The binder, an antibody Fv, covered a patch of helix and adjoining loop on histone H1 from Flavobacterium, where basic and acidic side chains lay among several hydrophobic ones. Nothing was measured in the laboratory: all structures and effects were computed.

Target sequence: MTFEQIKKLMRYGDYAILGEMLRINTEAAKMRFLRGDKEAKRAMELIVGTRKKMIAEFIKKRKNAPQS

Starting Fv: VH: QVQLVQSGAEVKKPGASVKVSCKASGYTFTDSIINWMRQAPGQGLEWMGWIAVPERRPTYADKFQGRVTFTLDTSISTAYMELSRLRSDDTAVYYCAREIKYGDYYVIDYWGQGTLVTVSS VL: DVVMTQSPLSLPVTLGQPASISCRSSQSLRINKDNSYLHWYLQKPGQSPQLLIYLASKRFSGVPDRFSGSGSGTDFTLKISRVEAEDVGVYYCMQGLHLPATFGQGTKLEIK

Computed backbone of the complex, before any changes:
């Protein structure tokens, strides 16, 4: 994903999650991401991508649930 | 060895624009960030912003937002800073500096030689 | 903006004597328990700045071991154990954690 694509999918608290993954505080994680760090970018792609996939799979299961 | 070589001194009138170049050598340009700072005569250092080279993405200090533009020509490992609508208080030495990752953190390590921009009527 | 306050602003020193420069930030620069985003630069007369210490305490390659940095959070110190003639110049602290990046006012070190 491009940086701009990732930013559009990001939500409140995602920098805190990035910080947990990189084992640094939220401000430092944000600054690594804004600097274009490859590891930070890859980690944020995983955050936003996993959330998107998880939501989509849950919605699909609801739509495909057996009728009574 | 790592070098950042900047373009030569410039004299400008108020209202004009200036474009300073910064040619990098001795390292992989696309692994770095180029920061821009300035220093008015007899004054301290002021950060203007950076450009993340791999993403070609600038970040500007709010003070300069709307007047400064950072660009790149990666084919010649060169960064550019253009400052528009110049005023007399823009007279300063302008520096580019390399920022690169040491361990898990980014550090500005090497600076260009500086480019004096003089703005006078 | 994070304000970086250096002390003293002028530091005359006798050759061979120690020197100490203080830098205080208006906000915490702590990254984790071990690191703070504070760097020290020396600008020798007529030259561009050169990196001395990064992340508060780490000596950059080629910097003599008479230079040391300490501190965390908001209070930082650069020490020179024995000042040499080549140490003359202006010392700046810089924070890299908060936008915009900011520098201290500078400390001019001179030989008495």
């Amino acid at each position: 994903m491009t940086f701009e694509q990732i930013k559009k999918l990001m939500r409140y608290g995602d920098y805190a999650i990035l910080g947990e993954m990189l084992r640094i505080n939220t401000e430092a994680a944000k600054m690594r991401f804004l600097r274009g760090d490859k590891e930070a970018k890859r980690a944020m792609e995983l955050i936003v991508g996993t959330r998107k996939k998880m939501i989509a799979e849950f919605i699909k299961k609801r739509k495909n649930a057996p009728q009574s | 060895q790592v070098q950042l070589v900047q373009s030569g001194a410039e004299v400008k009138k108020p209202g004009a624009s200036v474009k300073v170049s910064c040619k990098a050598s001795g390292y992989t340009f696309t692994d770095s960030i180029i920061n821009w700072m300035r220093q008015a005569p007899g004054q301290g250092l002021e950060w203007m912003g950076w450009i993340a080279v791999p993403e070609r993405r600038p970040t500007y200090a709010d003070k300069f937002q709307g007047r400064v533009t950072f660009t790149l020509d990666t084919s010649i490992s060169t960064a550019y800073m253009e400052l528009s609508r110049l005023r007399s208080d823009d007279t300063a030495v302008y520096y580019c500096a390399r920022e690169i990752k040491y361990g898990d953190y980014y550090v500005i390590d090497y600076w260009g030689q500086g480019t004096l921009v003089t703005v006078s009527s | 903006d994070v304000v970086m306050t250096q002390s003293p602003l002028s530091l005359p020193v006798t050759l061979g004597q120690p020197a100490s420069i203080s830098c205080r930030s208006s906000q915490s620069l702590r990254i984790n328990k071990d690191n703070s985003y504070l760097h020290w630069y020396l600008q020798k007369p007529g030259q561009s700045p050169q990196l001395l210490i990064y992340l508060a305490s780490k000596r950059f390659s080629g910097v003599p071991d008479r230079f040391s940095g300490s501190g965390s959070g908001t209070d930082f110190t650069l020490k020179i154990s024995r000042v040499e003639a080549e140490d003359v110049g202006v010392y700046y602290c810089m924070q890299g954690l908060h936008l915009p990046a900011t520098f201290g006012q500078g400390t001019k070190l001179e030989i008495k």

Numbering is sequential along each chain. Binder residues are marked VH or VL, and unmarked residues belong to the target.

The first mutant, VH Glu99→Leu, replaced a CDR-H3 residue that lay against target Arg35 and formed a salt bridge with it. Predicted affinity was lower than for the starting design, which remained the reference (the best design so far). No reliable binding mode emerged, but leucine cannot pair with a guanidinium group, so the missing charge was the likely cause.

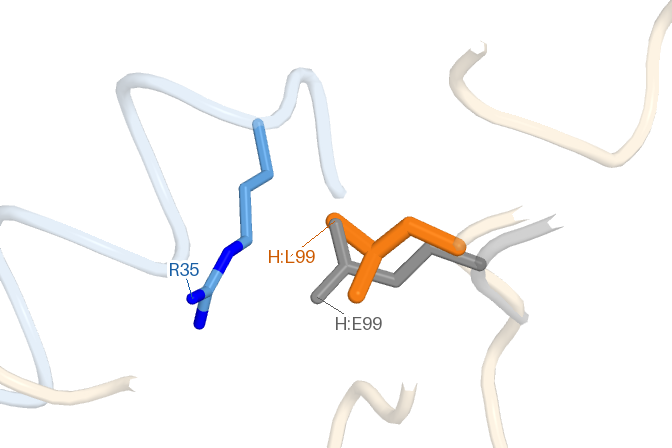
VH Glu99→Leu beside target Arg35, with the old side chain in gray, the new one in orange and the target in blue. Throughout, dashed lines are the polar contacts of just the one model drawn; some don't hold up in repeat predictions, and the text doesn't count them.

VH Glu55→Asp shortened a CDR-H2 side chain that was salt-bridged to Lys41. The calculation disfavored it and left the Fv's placement uncertain. Because aspartate retains the charge, the reach or flexibility of glutamate may have mattered.

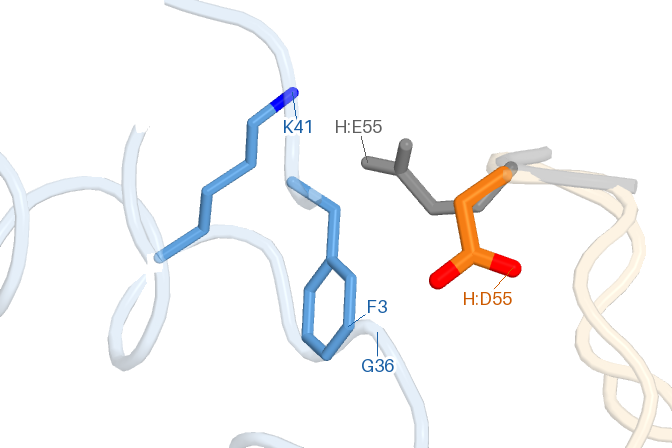
VH Glu55→Asp, overlaid on the reference pose, near target Phe3, Gly36 and Lys41.

VH Lys101→Val + VH Asp104→Leu + VL Leu97→Val altered both CDR3 loops. The lysine had formed salt bridges with Asp37 and Glu39 while lying near the like-charged Arg32. The aspartate, itself close to Glu39, had made a backbone hydrogen bond to Arg32, and the leucine had rested on Glu27 and Ala28. The modelled interaction got weaker, with no dependable structure. Removal of the lysine's salt bridges was a plausible cause, although the changes were not separated.

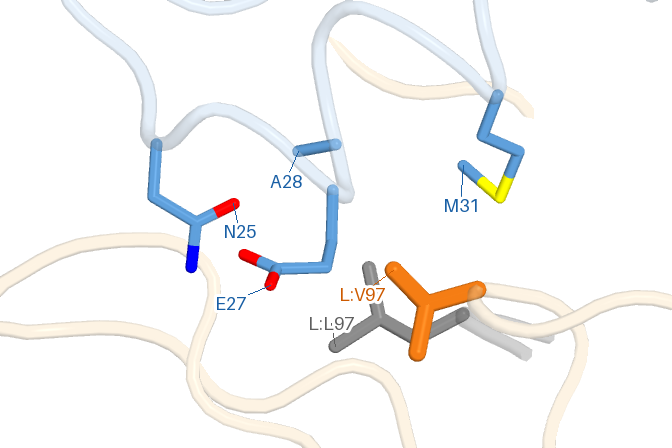
VL Leu97→Val with target Asn25, Glu27, Ala28 and Met31.

VL Ala101→Leu enlarged a CDR-L3 residue that had no consistent contact with the target. Predicted affinity was much higher, and this mutant became the reference. The leucine only grazed Met31 and Arg35, but packing appeared elsewhere: VH Asp104 and VH Tyr105 against Arg32, and VL His98 against Glu27. The larger aliphatic group may have filled a gap and settled both CDR3 loops onto the target.

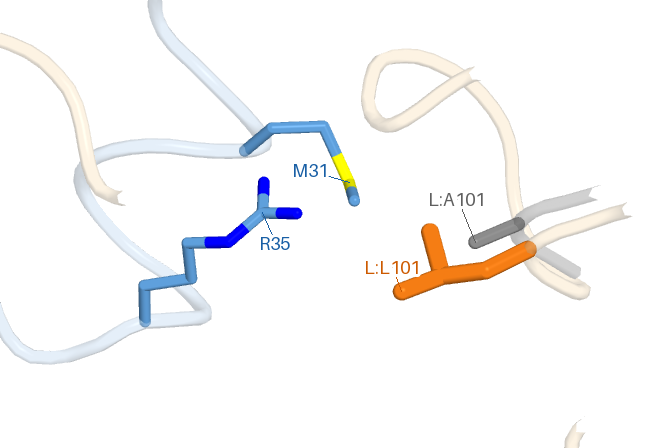
VL Ala101→Leu next to target Met31 and Arg35.

VH Glu99→Asp + VL Ile31→Leu + VL Leu99→Val combined three chemically conservative changes. The glutamate had paired with Arg35, and the leucine in CDR-L3 had touched Met31. The isoleucine in CDR-L1 had covered Ile24 and Ala28 while its backbone hydrogen-bonded to Asn25. The predicted effect was strongly negative. Although the salt bridge and the Met31 contact survived, the Fv shifted and VL Leu31 merely brushed Asn25 and Ala28. VH Asp104 and VH Tyr105 lost their packing against Arg32, and VL Gly96 lost its backbone hydrogen bond to Arg35. Side-chain shape thus seemed to matter even with charge and hydrophobicity preserved.

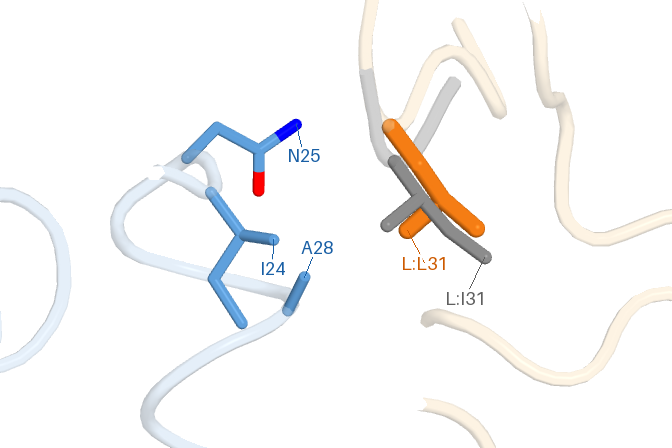
VL Ile31→Leu with target Ile24, Asn25 and Ala28.

In VH Tyr106→Phe + VL Asn32→Asp + VL Tyr37→Arg, the original CDR-H3 tyrosine had lain against Arg35 and Asp37, and the two CDR-L1 residues had lightly touched Ile24 and Arg35, respectively. The combination was computed to be highly unfavorable and could not be placed with confidence. A new positive charge near Arg35 may have been repulsive, but the missing hydroxyl or the added acid could also have contributed.

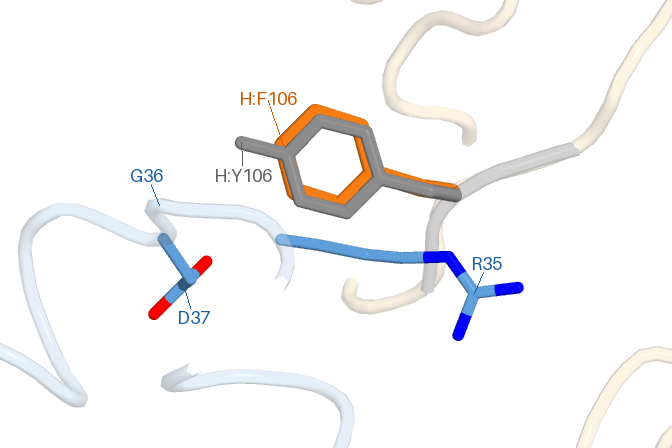
VH Tyr106→Phe, overlaid on the reference pose, with target Arg35, Gly36 and Asp37.

VH Tyr106→Phe + VL Gly96→Arg + VL Leu101→Phe changed three neighbors of Arg35: the tyrosine that flanked it, the CDR-L3 glycine whose backbone bonded to it, and the leucine that skimmed it and Met31. The modelled interaction got far weaker. With no trustworthy complex to inspect, crowding and charge repulsion around Arg35 could only be inferred.

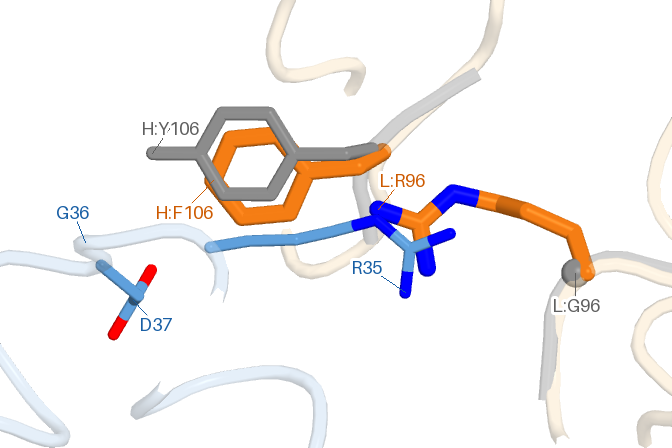
VH Tyr106→Phe and VL Gly96→Arg, overlaid on the reference pose, near target Arg35, Gly36 and Asp37.

VH Glu99→Asp + VH Tyr105→Pro + VH Tyr106→Phe was confined to CDR-H3. The glutamate had paired with Arg35, the first tyrosine had contacted Ile24 and Arg32, and the second had contacted Arg35 and Asp37. This mutant was heavily disfavored by the calculation, and its binding mode was unresolved. Proline removed an aromatic ring and may have distorted the loop. However, each of the other changes had already appeared in a poorly ranked mutant, so proline could not be singled out.

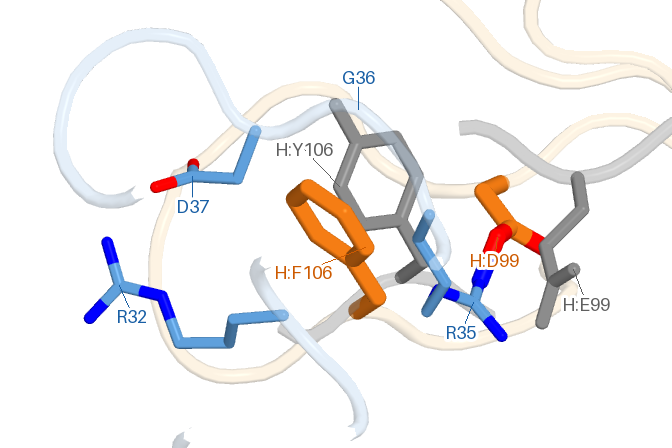
VH Tyr106→Phe and VH Glu99→Asp with target Arg32, Arg35, Gly36 and Asp37.

VH Ala52→Asn placed an amide in CDR-H2, where alanine had made only glancing contact with Arg35. The predicted effect was positive, and the change joined VL Leu101 in the reference. The asparagine hydrogen-bonded to the backbone of Arg35, and VL Tyr37 now packed against that residue, while VH Trp50 gave up contact with Leu34. A short polar side chain able to reach the target's main chain probably accounted for the gain.

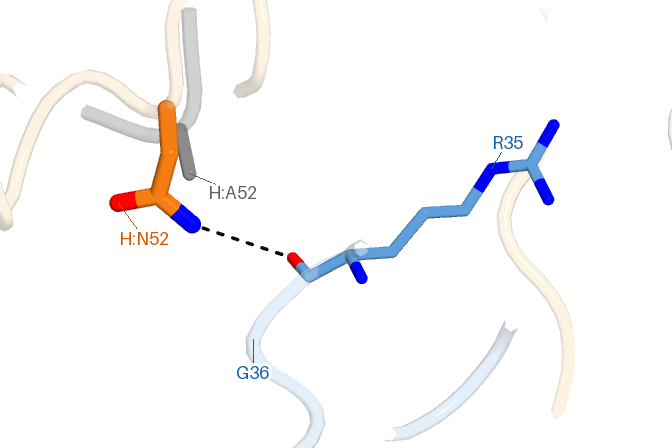
VH Ala52→Asn beside target Arg35 and Gly36.

VH Trp50→Glu + VL Ile31→Lys + VL Gly96→Lys introduced three charges. The CDR-H2 tryptophan had covered Met31 and Arg35, the isoleucine had engaged Ile24, Asn25 and Ala28, and the glycine backbone had bonded to Arg35. Predicted affinity was much lower, and no convincing arrangement of the chains was obtained. Charged groups were presumably poor substitutes for hydrophobic packing, and a lysine close to Arg35 may have added repulsion.

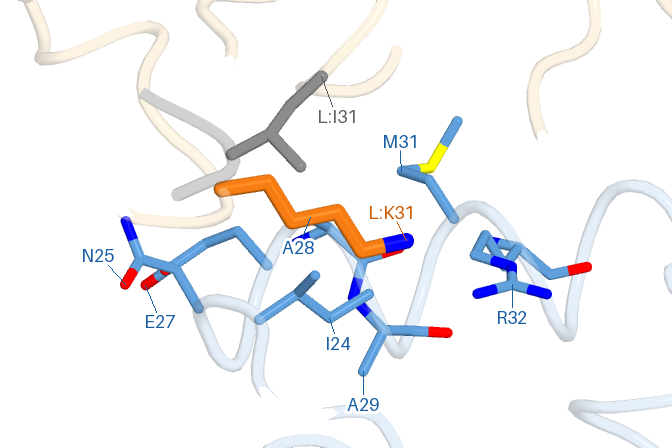
VL Ile31→Lys, overlaid on the reference pose, among target residues including Ile24, Asn25, Ala28 and Arg32.

VH Arg57→Phe + VL Ile31→Tyr + VL Gly96→Ile varied the same two VL positions, with their contacts around Asn25 and at Arg35. It also replaced a CDR-H2 arginine that leaned on Phe3 and hydrogen-bonded to the Leu34 backbone. The set was computed to be unfavorable. The phenylalanine touched Phe3, Glu4 and Lys7 but could not supply that hydrogen bond, and the tyrosine retained only Ala28. VL Ile96 kept the backbone bond to Arg35, so that bond did not require glycine. Among other rearrangements, VH Asn52 switched to the Leu34 backbone and VH Asp104 stopped packing against Arg32. The added packing apparently failed to repay these losses.

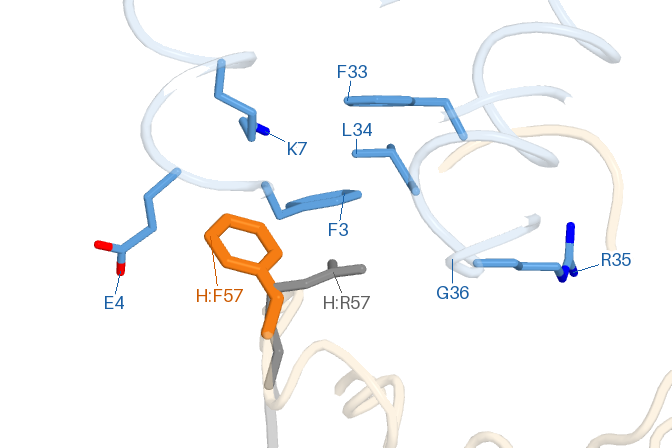
VH Arg57→Phe with target residues including Phe3, Glu4, Lys7 and Leu34.

VH Glu55→Asp + VH Glu99→Arg + VL Gly96→Asn affected a glutamate that by then only skirted Phe3, Gly36 and Lys41, along with the salt-bridge and backbone partners of Arg35. The calculation strongly disfavored the mutant and gave no reliable complex. Charge reversal at VH 99, which would set arginine against arginine, was the most likely cause, in keeping with the earlier result for leucine there.

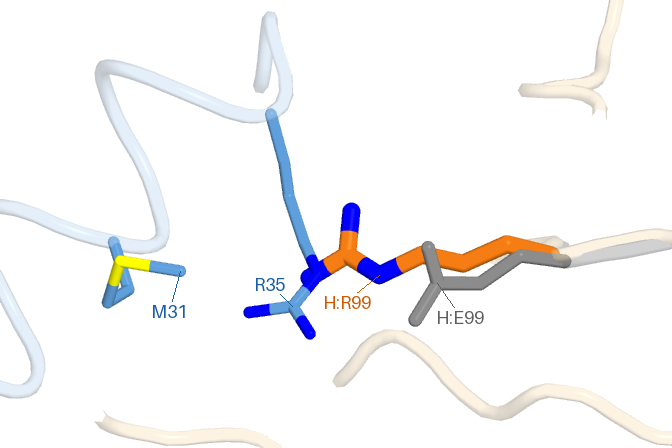
VH Glu99→Arg, overlaid on the reference pose, near target Met31 and Arg35.

VH Ile33→Leu + VH Pro54→Glu + VL Arg30→Leu involved three loops. The CDR-H1 isoleucine had rested on Arg35, the CDR-H2 proline had lacked a stable contact, and the CDR-L1 arginine had bonded to Asn25 through its backbone. The modelled interaction got stronger, and all three changes entered the reference. VH Glu54 formed a salt bridge with Lys38, both leucines preserved their predecessors' contacts, and VL Tyr37 no longer packed against Arg35. The new charge pair was the simplest explanation, though it was not tested alone.

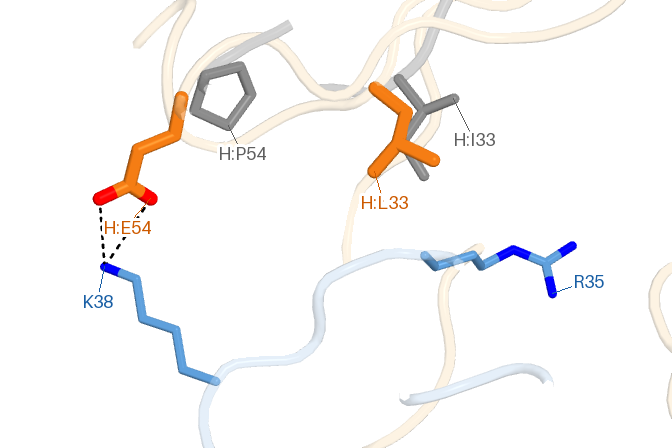
VH Ile33→Leu and VH Pro54→Glu with target Arg35 and Lys38.

VH Tyr106→Arg exchanged the ring lying on Arg35 and Asp37 for a flexible cation. Predicted affinity was far lower. The arginine still touched Arg35, but it lost the contact with Asp37 and formed no salt bridge to it. A neutral aromatic surface appeared to suit this site better than a second guanidinium group.

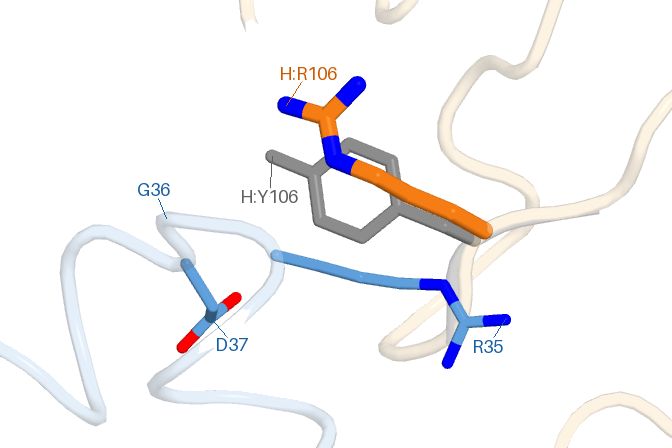
VH Tyr106→Arg beside target Arg35, Gly36 and Asp37.

VH Leu33→Ile + VH Tyr105→Arg + VL Leu99→Asp replaced residues that packed against Arg35, Arg32 and Met31, respectively. The predicted effect was large and negative. The isoleucine and aspartate kept their partners, but VH Arg105 brought a like charge close to Arg32, and neither it nor VH Asp104 packed there any longer. Repulsion and the cost of holding a carboxylate against methionine were both plausible contributors.

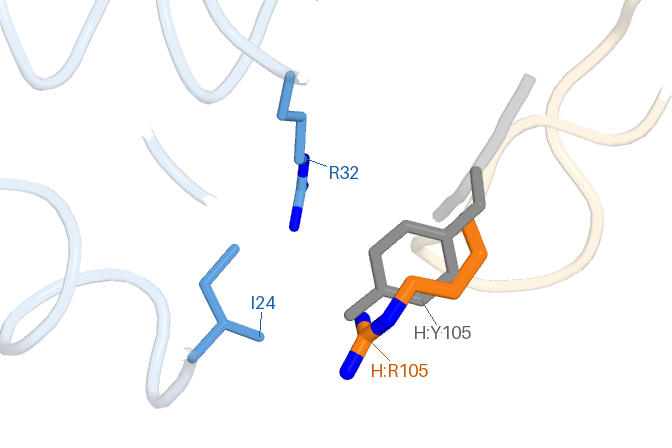
VH Tyr105→Arg with target Ile24 and Arg32.

VH Leu33→Asn put a polar group where leucine had lain against Arg35. Predicted affinity was essentially unchanged, and the reference kept leucine. The asparagine hydrogen-bonded to the Arg35 backbone, and VH Glu55 regained its salt bridge with Lys41. These polar contacts may have roughly balanced the lost packing.

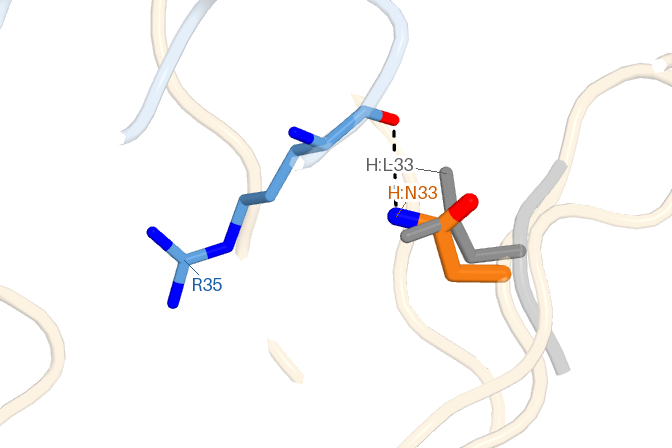
VH Leu33→Asn next to target Arg35.

VH Asp104→Asn neutralized a residue that sat near the like-charged Glu39 while engaging Arg32 through packing and a backbone hydrogen bond. The change was computed to be about neutral and was not carried forward. Both Arg32 contacts persisted and the like-charge pairing disappeared, suggesting that it had cost little.

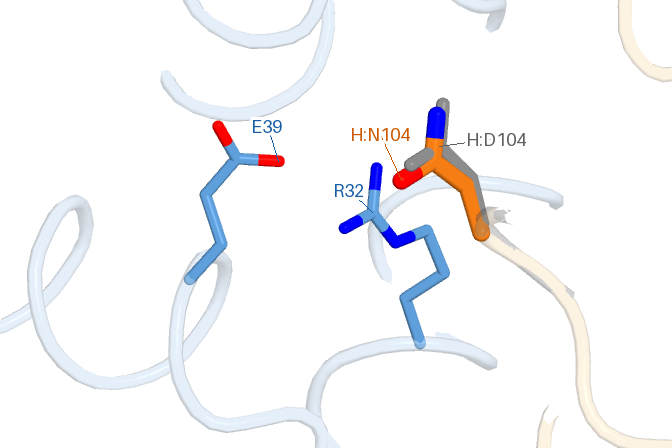
VH Asp104→Asn with target Arg32 and Glu39.

The best design overall carried VH Ile33→Leu + VH Ala52→Asn + VH Pro54→Glu + VL Arg30→Leu + VL Ala101→Leu. Its interface was modelled with confidence, and its predicted affinity was much higher than that of the starting Fv.

Final Fv: VH: QVQLVQSGAEVKKPGASVKVSCKASGYTFTDSLINWMRQAPGQGLEWMGWINVEERRPTYADKFQGRVTFTLDTSISTAYMELSRLRSDDTAVYYCAREIKYGDYYVIDYWGQGTLVTVSS VL: DVVMTQSPLSLPVTLGQPASISCRSSQSLLINKDNSYLHWYLQKPGQSPQLLIYLASKRFSGVPDRFSGSGSGTDFTLKISRVEAEDVGVYYCMQGLHLPLTFGQGTKLEIK

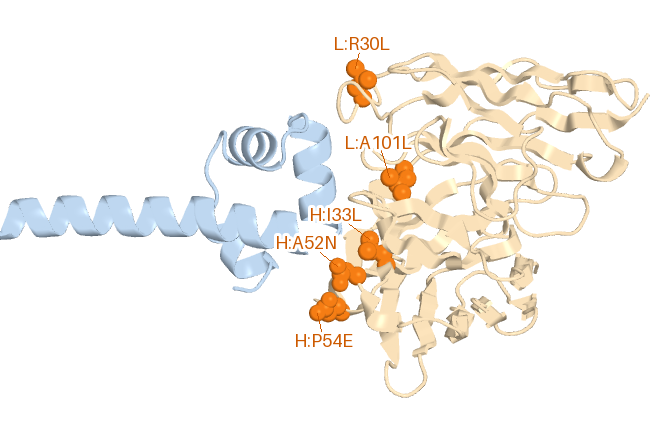
The whole final complex, with the target in pale blue, the binder in pale orange and side chains that differ from the start as orange spheres.

Taken together, the predictions favored a binder that enclosed target Arg35, with glutamate at VH 99 to pair with its charge, aromatic residues at VH 50 and VH 106 to flank it, and hydrogen bonds from VH Asn52 and the backbone of VL Gly96. Leucine at VL 101 gave the largest predicted gain despite little direct contact. Along the neighboring surface, the favored designs kept VL Ile31 against Ile24 and Ala28, VL Leu97 against Glu27 and Ala28, VL Leu99 against Met31 and VH Tyr105 against Arg32. Charged residues completed the site: VH Glu54 paired with Lys38, VH Lys101 paired with Asp37, VH Arg57 reached the Leu34 backbone, and glutamate was preferred to aspartate at VH 55. Asparagine was tolerated at VH 33 and VH 104. The calculation disfavored removing the acid at VH 99 or placing positive charge beside Arg35. On the less direct evidence of combined changes, it also disfavored added positive charge near Arg32, charged groups at hydrophobic contacts and replacement of VL Ile31.